# Designing a minibinder against HYDIN

The target is HYDIN, a protein of amniotes; the sequence used here may represent a single domain.

Target sequence: GSSGSSGPKIHFNFELLDIGKVFTGSAHCYEAILYNKGSIDALFNMTPPTSALGACFVFSPKEGIIEPSGVQAIQISFSSIILGNFEEEFLVNVNGSPEPVKLTIRGCVIGP

Starting binder, a helical miniprotein of 82 residues: LEKFIRKYPKIARKLSPDPEAVRMQAAQVAQIADQYSGETAVKLIKDLFRLLLKQNEIEVSDEEAERAARDWRKAMLEVARQ

A model of the two together, with the target as the first chain:
Amino acid sequence: GSSGSSGPKIHFNFELLDIGKVFTGSAHCYEAILYNKGSIDALFNMTPPTSALGACFVFSPKEGIIEPSGVQAIQISFSSIILGNFEEEFLVNVNGSPEPVKLTIRGCVIGP
Amino acid sequence: LEKFIRKYPKIARKLSPDPEAVRMQAAQVAQIADQYSGETAVKLIKDLFRLLLKQNEIEVSDEEAERAARDWRKAMLEVARQ
Repeated sequence: GSSGSSGPKIHFNFELLDIGKVFTGSAHCYEAILYNKGSIDALFNMTPPTSALGACFVFSPKEGIIEPSGVQAIQISFSSIILGNFEEEFLVNVNGSPEPVKLTIRGCVIGP
Repeated sequence: LEKFIRKYPKIARKLSPDPEAVRMQAAQVAQIADQYSGETAVKLIKDLFRLLLKQNEIEVSDEEAERAARDWRKAMLEVARQ
């Protein structure tokens, strides 16, 4: 059910991005879409990573404004020299919203 | 970059033998250094070094890892300015 709270309503087109197995040393690109389902402009910015592996992801754009009923495509670039399974959670701050927007990315970095 | 390899051969040997991977990592480190404060960037790079070395069962002191991270950041920023 809908809440009566005011403010922007931002979410990604998916909650989990599973990139599967990816080779080390290569750049891998993906796309996510932020939707603003609210009635006001949404000012967003990516939260700095808390882990070293999270820092291997580059989001473009990192901040911006999404109009009511608008969308913003986010380019996700990943490369790593660290092998193994991972599951990283990323947070997007939205001005005027008490809850950040979450996106989980998981996969497995394999060697040649 | 060559100064880093000579100064930290143990770490450099484990980072990657592939020149393409080194260039990609250099670009990534430069972007992190431009995006964050110098101390935050050094912390992130140090954490990457410790994870890599732990994966290869090589242990270095925290002090050595921090020194290497500072030197790596400096070297990669110089490469990016070319």

The site considered spans a short helical stretch of the target (A52, A55, C56), the following strand (F57 to F59) and nearby loops, including P48 to S51 and S79 to L83.

All structures and outcomes here are computed predictions about the interface, not measurements. Each round makes substitutions in the baseline, the best binder so far. Target residues are marked as such; all others are the binder's.

## Round 1: I32N/Q55F

The starting binder has no reliable placement, so I32 (helix 3) and Q55 (helix 4) have no known partners. Is the I32N/Q55F variant a poorer binder than the baseline?

Prediction: Yes, a poorer binder. It also lacks a reliable placement, so contacts cannot explain why. The baseline stays.

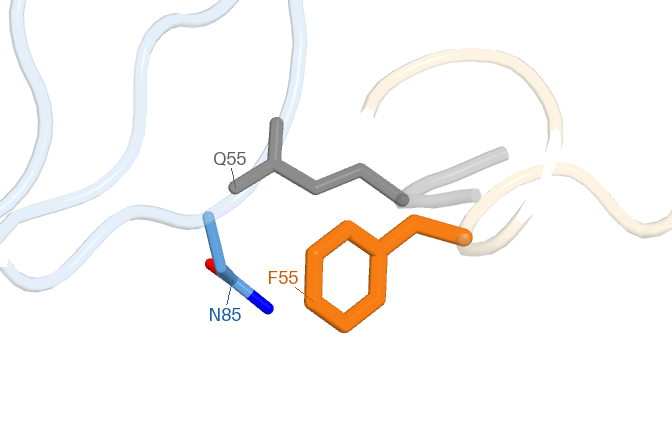
Q55F near target N85, with the old binder overlaid on the new pose (old side chain gray, new orange, target residues blue). These views use one predicted model apiece and draw its polar contacts as dashes; the text follows the consensus of the predictions, so the two can differ.

## Round 2: Q28R/Q55M

Q28, in helix 3, likewise has no known partner. How would binding shift with Q28R/Q55M?

Prediction: It would likely weaken. The binding mode remains uncertain, leaving no structural explanation, and both glutamines stay.

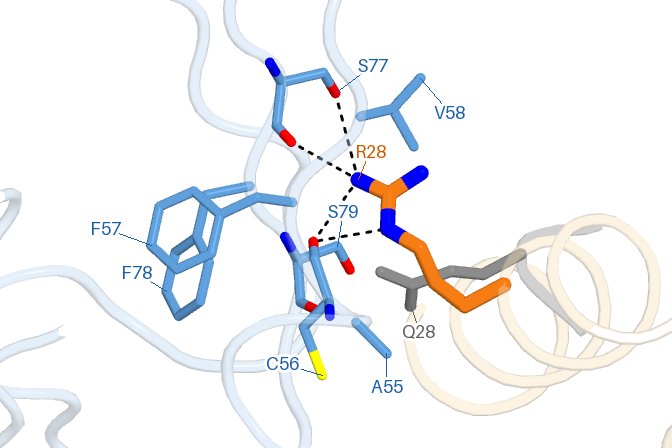
Q28R with target A55 to V58 and S77 to S79.

## Round 3: D47E/L52F

Both positions lie in helix 4, with no contacts established. Weaker or stronger: the binder with D47E/L52F?

Prediction: Much stronger, and this becomes the baseline. The binder now has a defined placement: E47 grazes target T50, S51 and A52, while F52 rests against target I81 and I82. Longer reach or added hydrophobic contact may help, but the two are not separated.

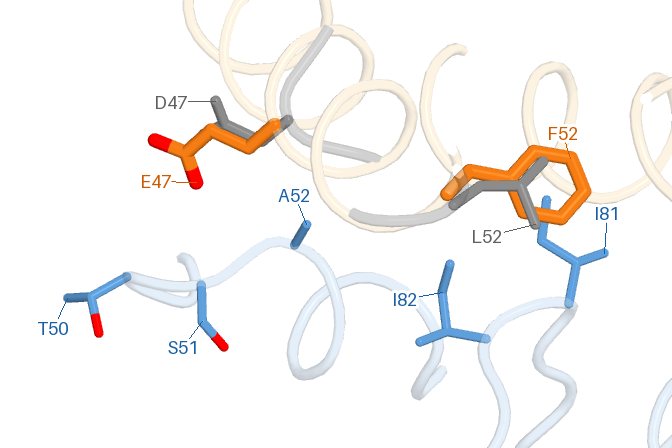
D47E/L52F with target T50 to A52, I81 and I82.

## Round 4: Q31R/Q35R

These helix 3 glutamines flank target V58. Q31 hydrogen-bonds to the backbone of target C56, and Q35 to that of target A55 and F57, as well as to target K62. Does Q31R/Q35R retain less affinity than the baseline?

Prediction: Yes, far less, so it is dropped. No reliable placement survives. Arginine probably fits these backbone partners poorly and may repel target K62.

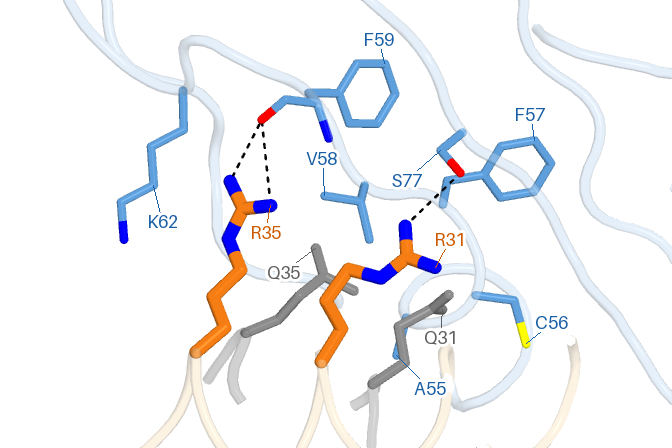
Q31R/Q35R with target A55 to F59 and K62.

## Round 5: Q35N/F52Q

Q35 bonds to the target backbone, and F52 covers target I81 and I82. Gain, loss or no change from Q35N/F52Q?

Prediction: Loss, and the baseline stays. N35 keeps target V58 and K62 but seems too short to bond to target A55 and F57. Polar Q52 keeps only target I81, probably a poorer cover for this hydrophobic patch.

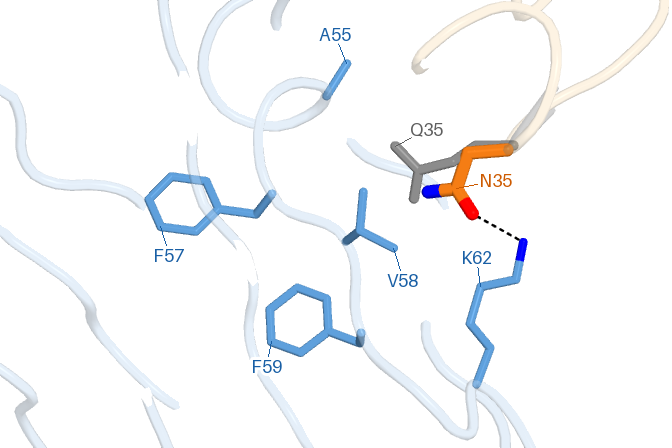
Q35N with target A55, F57 to F59 and K62.

## Round 6: Y36W/L44Y

Y36, in a loop, lies against target P48, P49 and A55; L44, in helix 4, meets target S51 and A55. Is the Y36W/L44Y variant a poorer binder?

Prediction: Yes, far poorer, and it is discarded. Y44 gains a backbone bond to target P49, but W36 loses target A55, and Q28 and Q31 lose backbone bonds to target I81 and C56. The larger rings may displace helix 3.

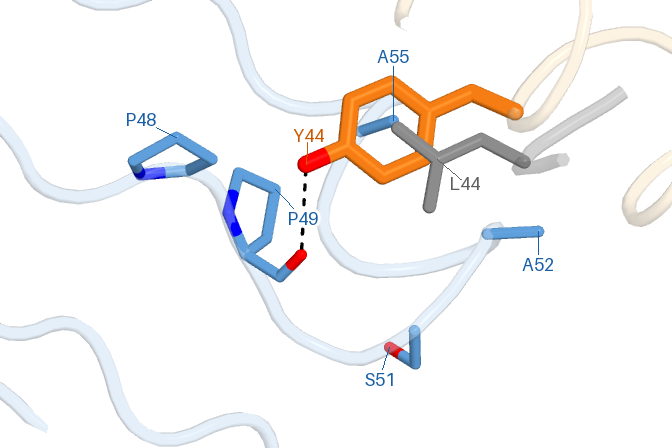
L44Y with target P48, P49, S51, A52 and A55.

## Round 7: S16M/E20R

Neither S16, in a loop, nor E20, in helix 3, touches the target consistently. How would binding shift with S16M/E20R?

Prediction: It would probably strengthen, and both substitutions carry forward. R20 only brushes target T24 and M16 has no lasting contact, so the contacts hardly explain the gain.

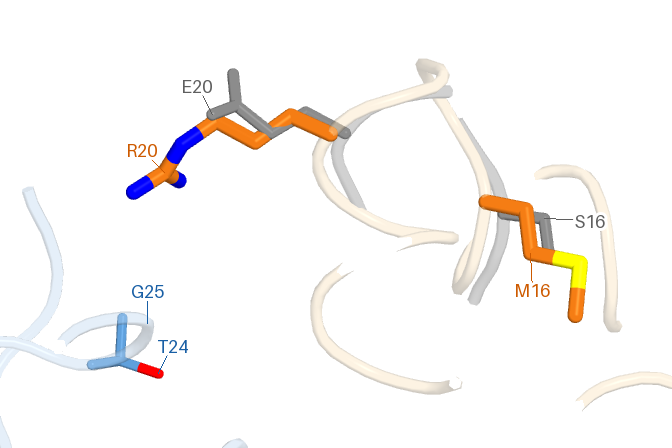
S16M/E20R with target T24 and G25.

## Round 8: E47P/Q55E

E47 leans on target A52; Q55 touches target L83 and bonds to its backbone. Weaker or stronger: the binder with E47P/Q55E?

Prediction: Much weaker, so neither is kept. E55 preserves the bond and adds target I82, but P47 scarcely reaches target A52, and Q35 loses a bond to target K62. Proline may distort helix 4, and a charge beside hydrophobic residues may be costly.

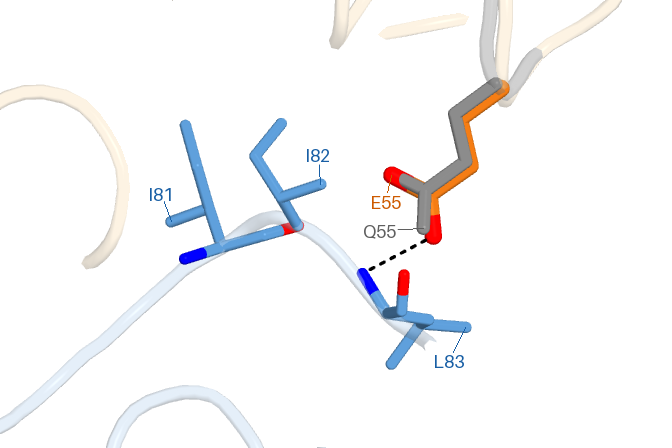
Q55E with target I81, I82 and L83.

## Round 9: Y36L/W72F

Y36 spans target P48, P49 and A55, while W72, in helix 5, touches target I81. Does Y36L/W72F retain less affinity?

Prediction: Yes, it retains less, and the baseline stays. L36 holds only target P49, F72 loses steady contact, and Q35 loses its bonds to target A55 and F57. Flat aromatic rings suit prolines, so Y36 may help position its neighbor.

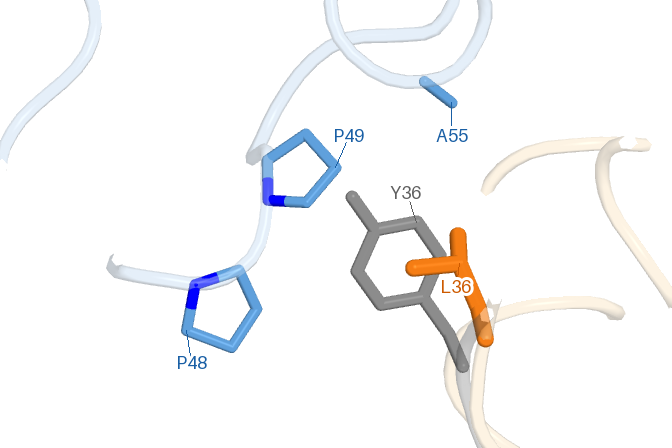
Y36L with target P48, P49 and A55.

## Round 10: Q25V/L44M

Q25, in helix 3, grazes target I81, and L44 sits against target A55. Gain, loss or no change from Q25V/L44M?

Prediction: A large loss, so both are dropped. Yet V25 now presses on target I81, M44 adds target P49, and L51 replaces F52 at target I82. These contacts do not explain the decline.

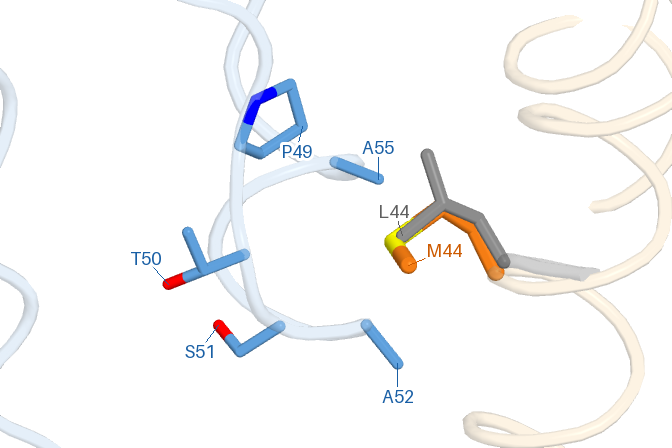
L44M with target P49 to A52 and A55.

## Round 11: E47D/F52M

E47 contacts target A52, and F52 contacts target I81 and I82. Is the E47D/F52M variant a poorer binder?

Prediction: Yes, far poorer, and it is set aside. M52 keeps both isoleucines, but the shorter D47 only skims target A52. Q28 loses target I81 and M24 loses target T24, suggesting a wider shift in the fit.

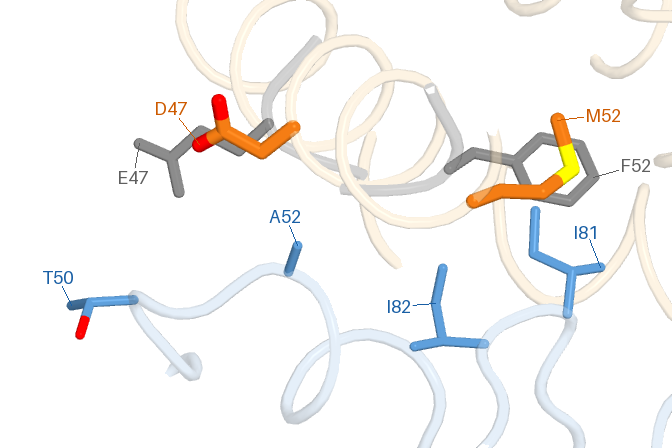
E47D/F52M with target T50, A52, I81 and I82.

## Round 12: Q31W/E47A

Q31 bonds to the backbone of target A55 and C56 and touches target V58; E47 meets target A52. How would binding shift with Q31W/E47A?

Prediction: It would likely weaken sharply, so the baseline stays. W31 spreads over target V58 and S77 to S79 but forfeits the backbone bonds, while A47 hardly reaches target A52. Extra surface apparently cannot offset these losses.

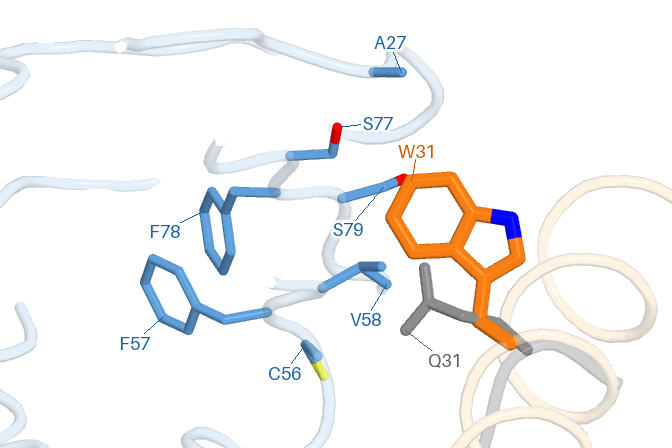
Q31W with target C56 to V58 and S77 to S79.

## Round 13: F52L/K54E

F52 lies against target I81 and I82; K54, also in helix 4, has no steady partner. Weaker or stronger: the binder with F52L/K54E?

Prediction: Stronger, and this becomes the baseline. The restored L52 keeps both isoleucines, L51 gains target I82 and L44 gains target S51, although W72 leaves target I81. Leucine may let helix 4 settle better, but E54, despite lacking steady contact, could also contribute. Phenylalanine is evidently not required here.

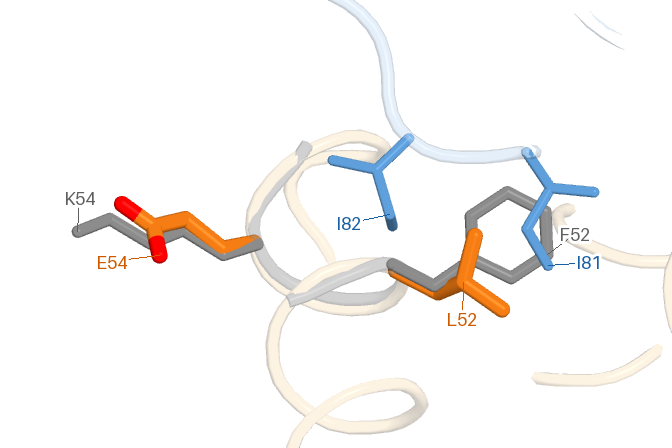
F52L/K54E with target I81 and I82.

## Round 14: L44N/Q55D

L44 meets target S51 and A55; Q55 bonds to the backbone of target I81 and L83. Does L44N/Q55D retain less affinity?

Prediction: Yes, far less, and it is dropped. The placement becomes unreliable. Asparagine probably sacrifices hydrophobic contact, while aspartate is shorter than glutamine and cannot donate hydrogen bonds.

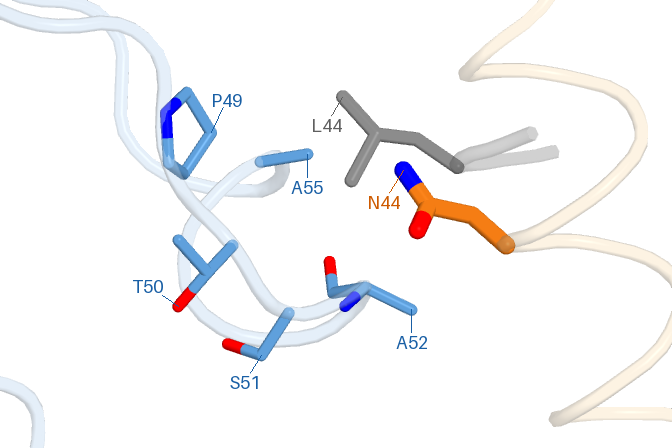
L44N, overlaid on the earlier design's pose, with target P49 to A52 and A55.

## Round 15: Y36V/L52W

Y36 covers target P48, P49 and A55, and L52 covers target I81 and I82. Gain, loss or no change from Y36V/L52W?

Prediction: A large loss, so the baseline stays. W52 keeps both isoleucines, but V36 reaches only target P49, and Q31 loses its bond to target A55. Valine is probably too small, and tryptophan's bulk may also disturb the fit.

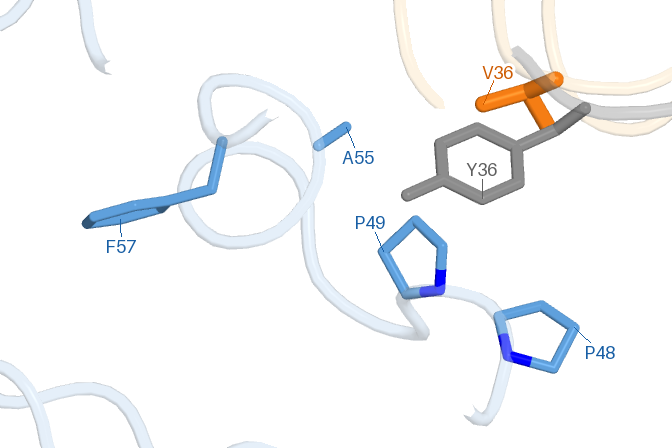
Y36V with target P48, P49, A55 and F57.

## Round 16: Q31M/I32V

Q31 bonds to the backbone of target A55 and touches target V58; I32 rests on target A55. Is the Q31M/I32V variant a poorer binder?

Prediction: Yes, far poorer, and it is discarded. No dependable placement emerges. Methionine lacks glutamine's hydrogen-bonding amide, and valine may leave a gap.

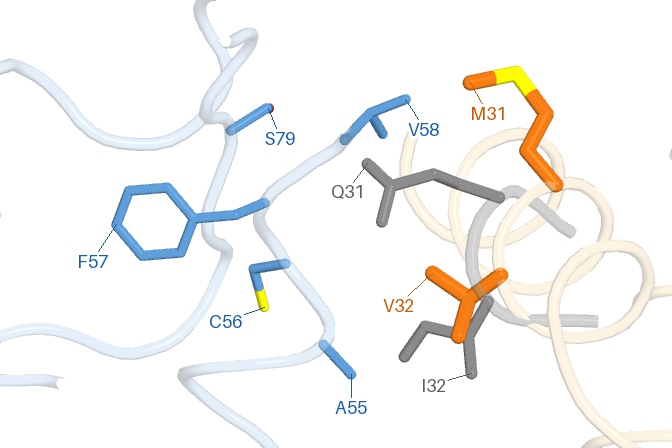
Q31M/I32V, overlaid on the earlier design's pose, with target A55 to V58 and S79.

## Round 17: I32A/E47Q

I32 contacts target A55; E47 touches target S51 and A52 and bonds to the latter's backbone. How would binding shift with I32A/E47Q?

Prediction: It would likely weaken greatly, so neither is kept. The placement is again uncertain. Alanine may leave a cavity, and neutral glutamine may suit that backbone bond less than glutamate.

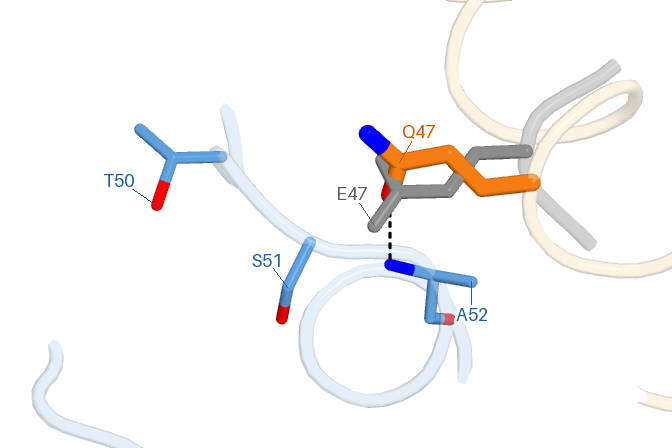
E47Q with target T50, S51 and A52.

## What this target wants

The best design comes from round 13 and differs from the start by S16M/E20R/D47E/K54E. It has a confidently modelled interface and is predicted to bind far better than the starting binder.

Final sequence: LEKFIRKYPKIARKLMPDPRAVRMQAAQVAQIADQYSGETAVKLIKELFRLLLEQNEIEVSDEEAERAARDWRKAMLEVARQ

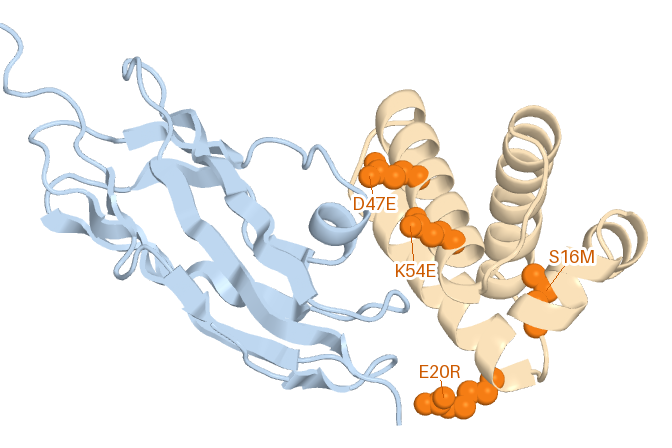
The final complex, target pale blue and binder pale orange, with side chains that differ from the start as orange spheres.

Because substitutions came in pairs, individual preferences remain inferences. The predictions favor glutamines that reach the target backbone: Q28 to target S79 and I81, Q31 to target A55, Q35 to target A55 and F57, and Q55 to target I81 and L83. They also favor glutamate at 47, beside target A52.

Around these bonds, they favor moderately sized hydrophobic side chains: I32 and L44 on target A55, and M24, L48, L51 and L52 around target I81 and I82. Tyrosine at 36 suits target P48 and P49.

They disfavor shortening 32, 35, 36 or 47, replacing the backbone-bonding glutamines, making 44 or 52 polar, and adding bulk at 31, 36 or 44, even when it creates new contacts.